Biochemist: The target is the C-terminal cupin domain of a type II phosphomannose isomerase from an Alphaproteobacteria bacterium.

Target sequence: MTLNTAINRVQRYACDLEAYKIGDSDTRPWGSYVVTGVGPLKDGSEYCEKTITLMPGKILSLQSHELRTELWRVEEGTLTVVLNRQRLTLNAGDTLNIPLRSVHCMANLTGYPCKVYEKQTGICREEDIIRYVDAYGRKAQTIDDAKASVTLYREILDEIKS

Starting nanobody, numbered sequentially: QVQLVESVGGLVQPGDSLRLSCAASGPSSSIGSMAWFRQVPGKEREFVSHINKVDITNYADSVEGRFTISRDSAKRTVYLQMNTLAPEDTAAYYCAANSIIDIYANRESDYDSWGQGTLVTVSS

A model of the two together, with the target as the first chain:
């Protein structure tokens, strides 16, 4: 089985997975999220809106998605982002496009909670995640093609620990 | 939506330089990315350069090394410094904007606000 065959298998099963519902929420080591909107779009795709709370000094996994794009707007605080080969700092009011299959993560290097609005567009499933690095011990993939993103992620981790 | 106003272009000689500006009016939170496109009559509008609110820049291959895009956040203005101009750079130049920060945005469909265009002519 090739890597492309494995990816196609995940894509085929995504339509059978449970869609998000308004009010879906979870508490994670880095903070929490709540789903605030879901629905169809005119082109047959879906959207899902979440409010993410990212606690001081926390970082999410370095990840990508096969079936959705994401739009992030910082509602409160300051967000550190890895997006492919770039490290970005976003302030309240900034909106960032997360392209399909891009390698990305969020981090909060400040002493205050950061709130992020996220709108997913495409086929929106919680299980549509490829994790490259995870600070909290969850399963991660080893991918040479994400090397620059992994380097930036480790640099941010070192900053959090110092 | 923001409104975009380009500076007056001009008629120049080959090898000359020219600087275009594009000033934005409207809510400041509405600008995440700005770009220049150009159009030669009878041809499709083509990407020239892009800059976003966090100063990531991109250039079309045909202008890289000769053109520089920059911005002044205080004046809400983007600039295109065009050096070593050649007759093939003759075109109408259009400023474009989008409220979203994109790290790469080279298609017309990536932008929702457009200027009226300004003519740059490089004599042969």
């Amino acid at each position: 089985m090739t890597l492309n065959t494995a990816i196609n298998r995940v894509q085929r099963y995504a339509c059978d997975l449970e869609a998000y519902k308004i009010g879906d929420s979870d508490t994670r080591p880095w903070g929490s999220y709540v789903v605030t909107g879901v629905g169809p779009l005119k082109d047959g795709s879906e959207y899902c809106e979440k409010t993410i709370t990212l606690m001081p000094g926390k970082i999410l996994s370095l990840q990508s998605h096969e079936l959705r794009t994401e739009l992030w707007r910082v509602e409160e605080g300051t967000l550190t982002v890895v997006l492919n080969r770039q490290r970005l700092t976003l302030n309240a009011g900034d909106t960032l496009n997360i392209p399909l299959r891009s390698v990305h993560c969020m981090a909060n290097l400040t002493g205050y909670p950061c709130k992020v609005y996220e709108k997913q567009t495409g086929i929106c499933r919680e299980e549509d995640i490829i994790r490259y690095v995870d600070a909290y011990g969850r399963k991660a993939q080893t991918i040479d093609d994400a090397k620059a993103s992994v380097t930036l992620y480790r640099e941010i981790l070192d900053e959090i620990k110092s | 939506q923001v409104q975009l106003v380009e500076s007056v272009g001009g008629l120049v000689q080959p090898g000359d330089s020219l600087r275009l500006s594009c000033a934005a009016s409207g809510p400041s939170s509405s600008i995440g990315s700005m770009a220049w496109f150009r159009q030669v009559p009878g041809k499709e509008r083509e990407f020239v350069s892009h800059i976003n609110k966090v100063d990531i820049t991109n250039y079309a291959d045909s202008v890289e090394g000769r053109f520089t895009i920059s911005r002044d956040s205080a004046k809400r203005t983007v600039y295109l410094q065009m050096n070593t101009l050649a007759p093939e750079d003759t075109a109408a130049y259009y400023c474009a904007a989008n409220s979203i920060i994109d790290i790469y945005a080279n298609r017309e469909s990536d932008y929702d606000s457009w200027g009226q265009g300004t003519l740059v002519t490089v004599s042969s």

Structural biologist: All structures and binding outcomes here are predictions, with no measurements behind them.

Biochemist: What does Ile103Leu/Asn106Ser do in the nanobody's CDR3?

Structural biologist: It is predicted to strengthen binding, and both substitutions carry forward. Ile103 rests against target Leu83, while leucine, branching farther from the backbone, also reaches target Gln86. Position 106 makes no lasting contact either way, so leucine is the likelier contributor, though the two are not separated.

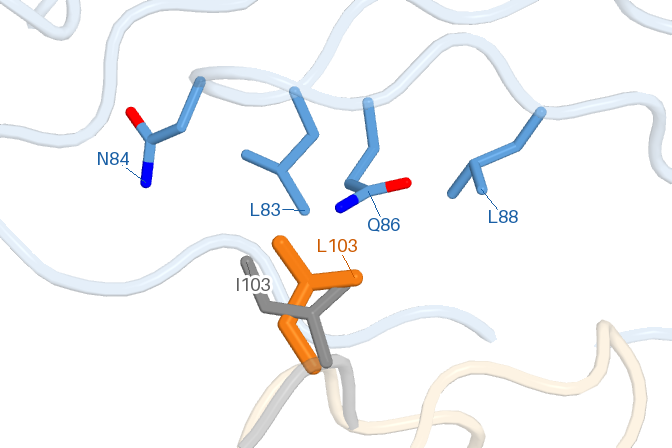
Ile103Leu, with the old side chain gray, the new one orange, and target Leu83, Asn84, Gln86 and Leu88 blue. These views use one predicted model apiece and draw its polar contacts as dashes; a bond that most other predictions lack is treated as absent in the text.

Biochemist: And Ser30Thr/Leu103Ser?

Structural biologist: That design ranks far lower and is dropped. No reliable binding pose emerges. Ser30 in CDR1 has no steady contact to lose, so the likelier cause is replacing leucine with a small polar side chain beside target Leu83 and Gln86.

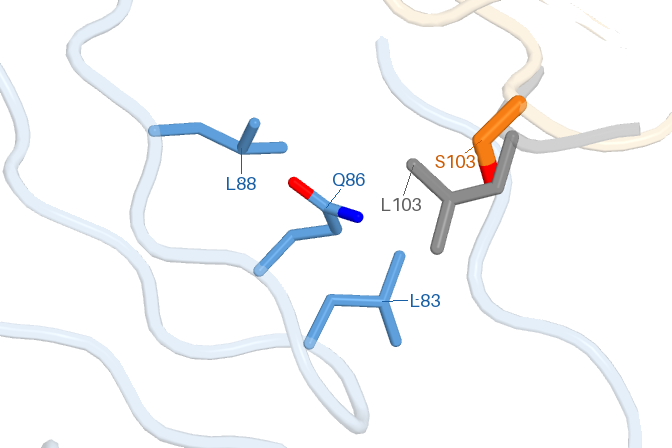
Leu103Ser overlaid on the earlier pose, with target Leu83, Gln86 and Leu88.

Biochemist: How does Lys53Arg/Ile100Val fare?

Structural biologist: It is predicted to bind far worse, and its placement is uncertain. In the best design so far, Lys53 in CDR2 forms a salt bridge with target Asp94, and Ile100 in CDR3 lies against target Leu71, Thr95 and Asn97. Arginine keeps the charge but changes its geometry, and valine is one carbon smaller. Either could matter, and neither is kept.

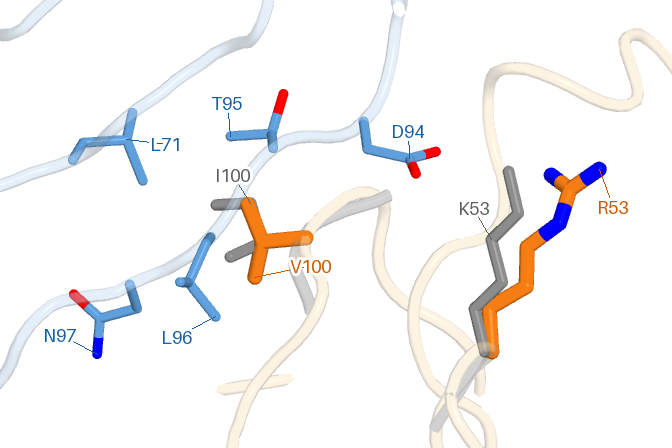
Lys53Arg/Ile100Val overlaid on the earlier pose, with target Leu71 and Asp94 through Asn97.

Biochemist: What about Ser30Thr/Lys53His/Ser99Asn?

Structural biologist: It scores far below the best design so far, without a dependable pose. Histidine is shorter than lysine and mostly neutral, so it probably cannot maintain the salt bridge to target Asp94. Binder Ser99 only grazes target Thr95 and Ser30 has no stable partner, but their substitutions may contribute too.

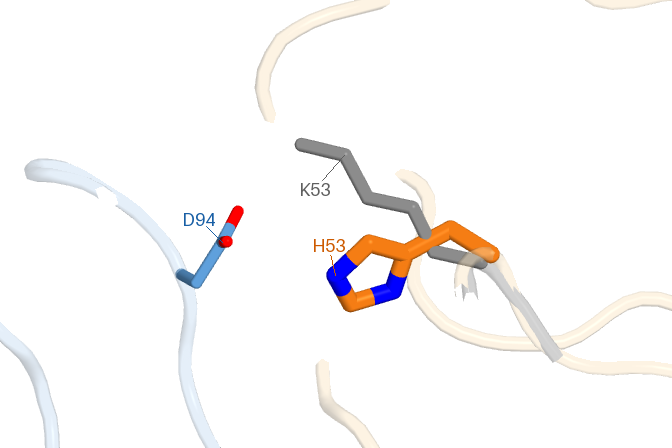
Lys53His overlaid on the earlier pose, with target Asp94.

Biochemist: And Val54Glu/Ile56Val/Ser99Asp?

Structural biologist: This set is expected to reduce affinity sharply and is discarded. In CDR2, Val54 contacts target Leu88 and Ile56 contacts target Gln86. The variant cannot be placed reliably, but putting a charge beside leucine, trimming residue 56 and adding an acid near target Thr95 are all plausible costs.

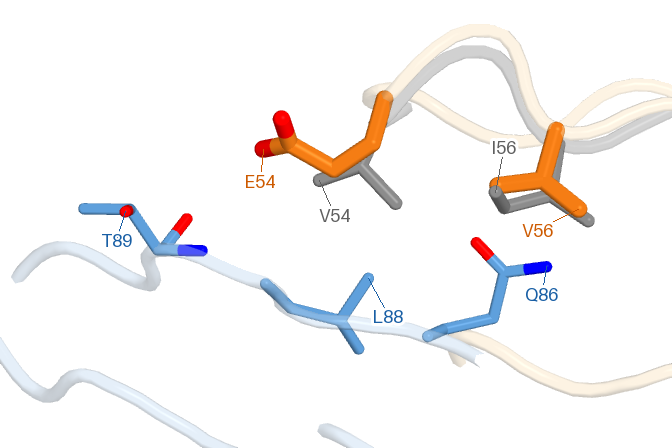
Val54Glu/Ile56Val overlaid on the earlier pose, with target Gln86, Leu88 and Thr89.

Biochemist: What happens with Ser99Met/Ile100Asp/Asp102Leu?

Structural biologist: It ranks far lower, with no trustworthy pose, and is set aside. Aspartate brings a charge to where Ile100 covers target Leu71, and leucine's side chain cannot replace Asp102's hydrogen bond to target Asn97. Methionine also adds bulk near target Thr95, so the blame cannot be assigned.

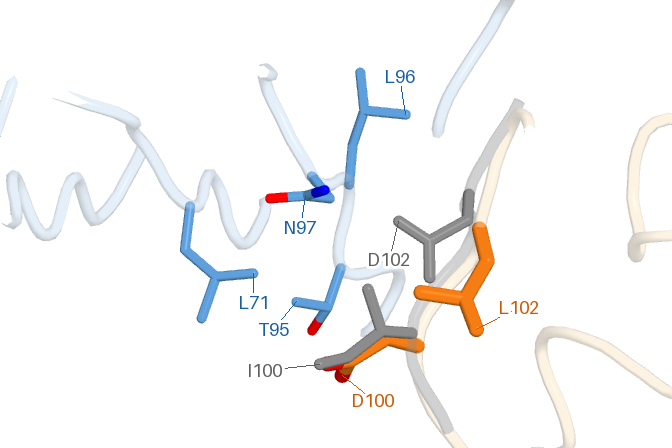
Ile100Asp/Asp102Leu overlaid on the earlier pose, with target Leu71, Thr95, Leu96 and Asn97.

Biochemist: What does Ser29Phe do alone?

Structural biologist: It is predicted to weaken binding, so serine stays. This CDR1 serine has no persistent target contact, and with phenylalanine the pose becomes uncertain. The contacts do not explain the loss.

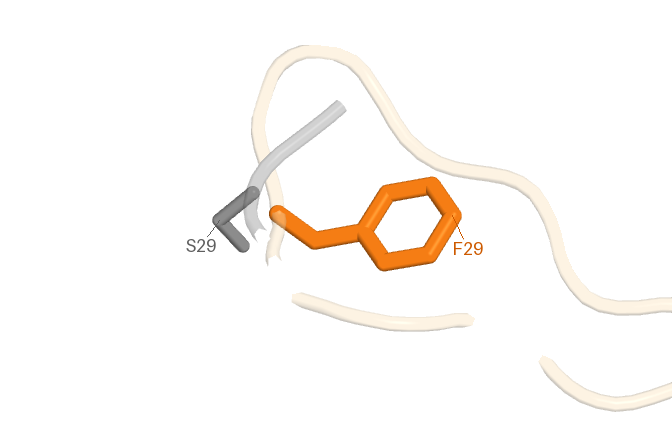
Ser29Phe, with no target residue near enough to draw.

Biochemist: And Val54Phe?

Structural biologist: It is predicted to bind better and becomes the best design so far. Valine touches only target Leu88, whereas phenylalanine spans Leu88, Thr89 and Leu90. The broad ring probably buries more of this strand's nonpolar surface.

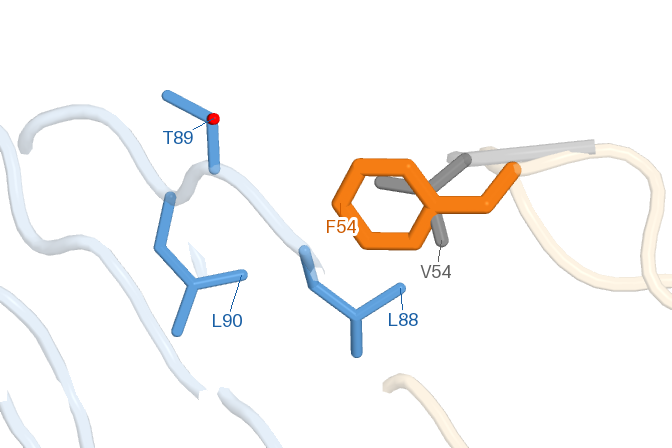
Val54Phe beside target Leu88, Thr89 and Leu90.

Biochemist: How about Asp102Ser/Tyr104Glu?

Structural biologist: The pair scores above the best design so far and is kept. Asp102 presses against target Asn97 and hydrogen-bonds to it, while serine only brushes it. Binder position 104 has no steady contact before or after. The hydrogen bond appears dispensable, but the contacts leave the gain unexplained.

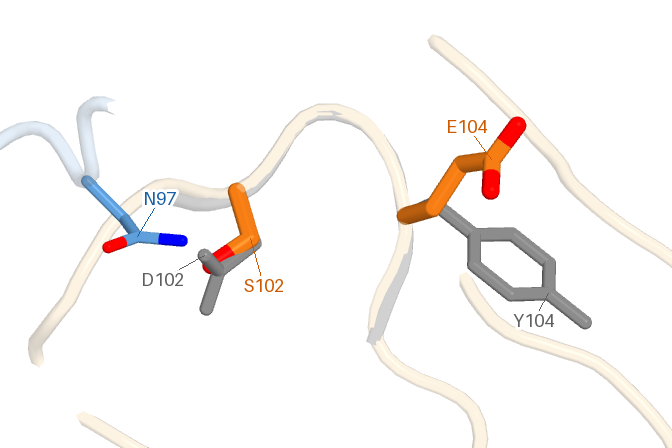
Asp102Ser/Tyr104Glu with target Asn97.

Biochemist: What follows from Ser102Thr?

Structural biologist: It ranks lower, so Ser102 remains. Both residues make only glancing contact with target Asn97. Threonine's branch might disturb the loop's shape, but the contacts show no cause.

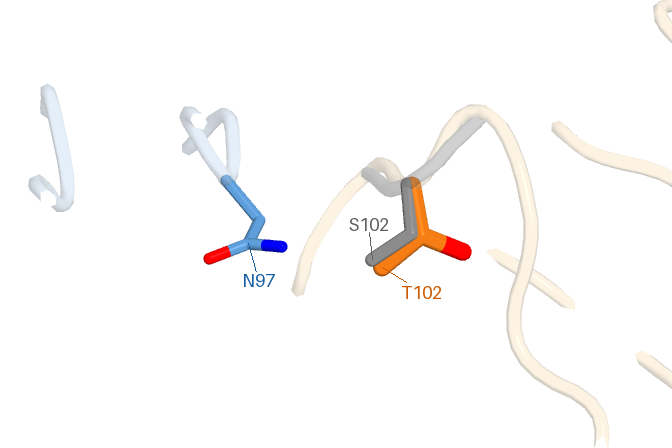
Ser102Thr beside target Asn97.

Biochemist: And Ser28Thr/Ser30Arg/Met34Ala in CDR1?

Structural biologist: Together they are expected to enhance affinity, and all three carry forward. Where Ser30 has no regular partner, arginine forms a salt bridge with target Asp94 and a hydrogen bond to the backbone of target Ala92. Positions 28 and 34 make no steady contact in either form. Arginine's reach and charge are the likeliest explanation, although no design isolates it.

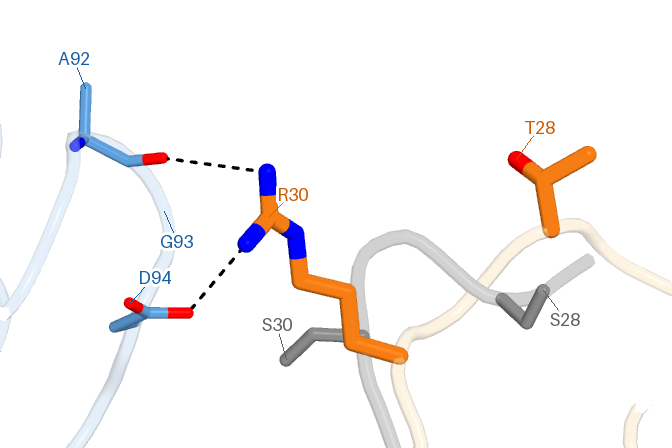
Ser28Thr/Ser30Arg with target Ala92, Gly93 and Asp94.

Biochemist: What does Phe54Tyr/Ile100Val give?

Structural biologist: It is predicted to bind worse and is not kept. Tyrosine still meets target Leu88 and hydrogen-bonds to the backbone of Thr89, but loses the packing against Thr89 and Leu90. Valine retains isoleucine's partners, target Leu71, Thr95 and Asn97. The lost ring packing may be the cost, though valine could also fill its site less well.

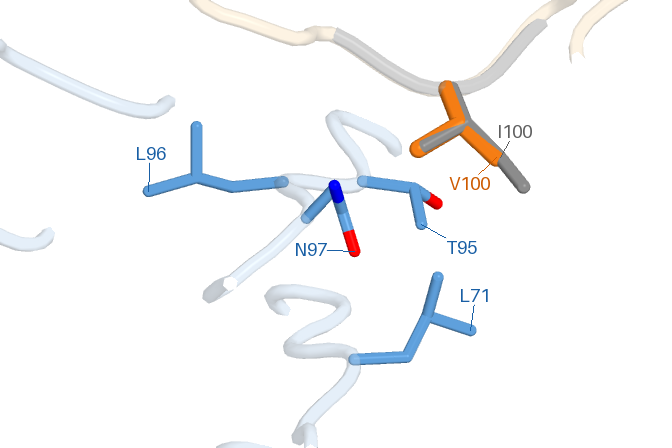
Ile100Val beside target Leu71, Thr95, Leu96 and Asn97.

Biochemist: And Ile100Thr/Ile101Pro/Ser102Thr?

Structural biologist: It scores far below the best design so far and has no reliable pose. Binder Ile101 lies along target Asp94, Thr95 and Leu96, making backbone-to-backbone hydrogen bonds with Thr95 and Asn97. Proline lacks an amide hydrogen and would probably break that pairing. However, Thr100 also makes a hydrophobic contact more polar, and Ser102Thr already ranks lower alone.

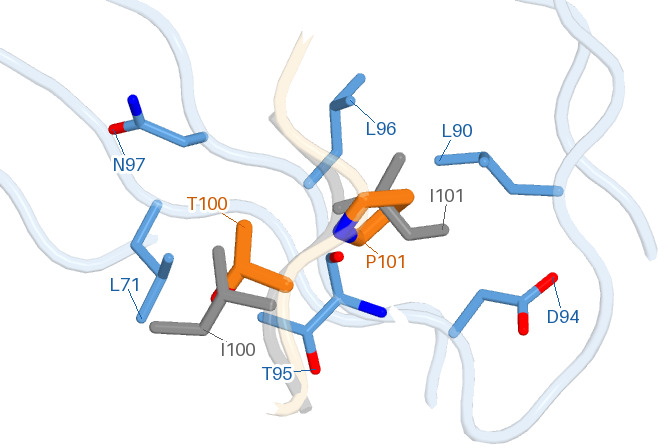
Ile100Thr/Ile101Pro overlaid on the earlier pose, with target Leu71, Leu90 and Asp94 through Asn97.

Biochemist: What about Leu103Val?

Structural biologist: It is expected to reduce affinity, so leucine stays. Valine keeps the contact with target Gln86 but loses Leu83, and seems too short to span both.

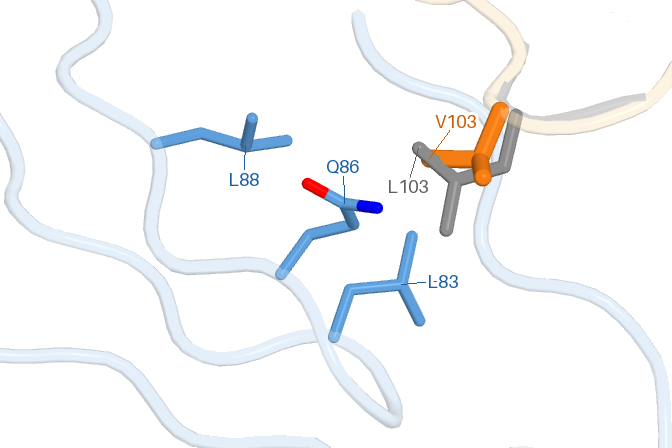
Leu103Val beside target Leu83, Gln86 and Leu88.

Biochemist: And Phe54Pro/Leu103Ile?

Structural biologist: That design ranks far lower. Proline holds on to target Leu88 but gives up Thr89 and Leu90, while isoleucine keeps target Leu83 and loses Gln86. Reduced packing at both sites probably accounts for the drop.

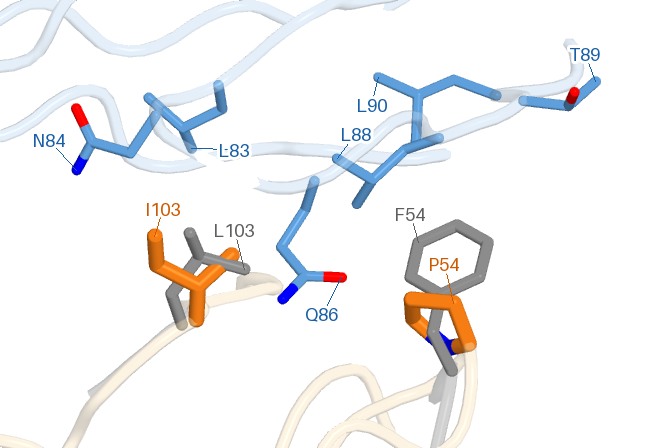
Phe54Pro/Leu103Ile with target Leu83, Asn84, Gln86 and Leu88 through Leu90.

Biochemist: Which design is best overall?

Structural biologist: The one carrying Ser28Thr/Ser30Arg/Met34Ala/Val54Phe/Asp102Ser/Ile103Leu/Tyr104Glu/Asn106Ser. It is predicted to bind far better than the starting nanobody, with a confidently modelled interface.

Its sequence: QVQLVESVGGLVQPGDSLRLSCAASGPTSRIGSAAWFRQVPGKEREFVSHINKFDITNYADSVEGRFTISRDSAKRTVYLQMNTLAPEDTAAYYCAANSIISLEASRESDYDSWGQGTLVTVSS

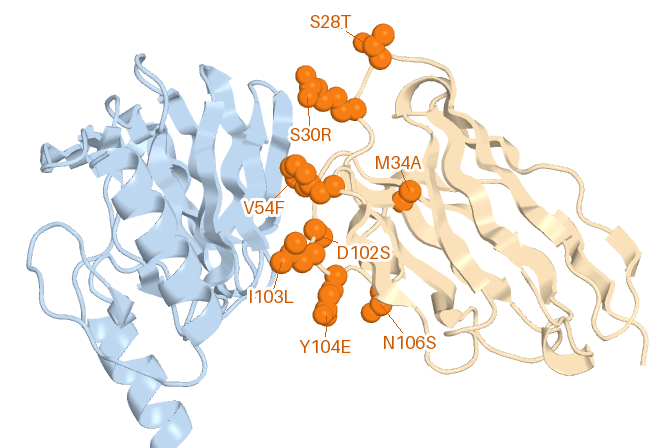
The whole final complex, with the target pale blue, the binder pale orange and side chains that differ from the start as orange spheres.

Biochemist: So what does this target want from a binder?

Structural biologist: The predictions favor hydrophobic side chains fitted to its strands, together with backbone pairing. In CDR3, that means Ile100 against target Leu71, Thr95 and Asn97, Ile101 paired with the backbone of target Thr95 and Asn97, and Leu103 reaching both target Leu83 and Gln86. In CDR2, Phe54 covers target Leu88 through Leu90, and Ile56 meets target Gln86.

They also favor long, positive side chains around target Asp94, supplied by binder Lys53 and Arg30, and serine over threonine at binder position 102.

They disfavor shortening binder Leu103 or placing phenylalanine at 29. With less certainty, because these substitutions come in combinations, they also argue against replacing Lys53, putting glutamate, tyrosine or proline at 54, using smaller or polar residues at 100, and introducing proline at 101.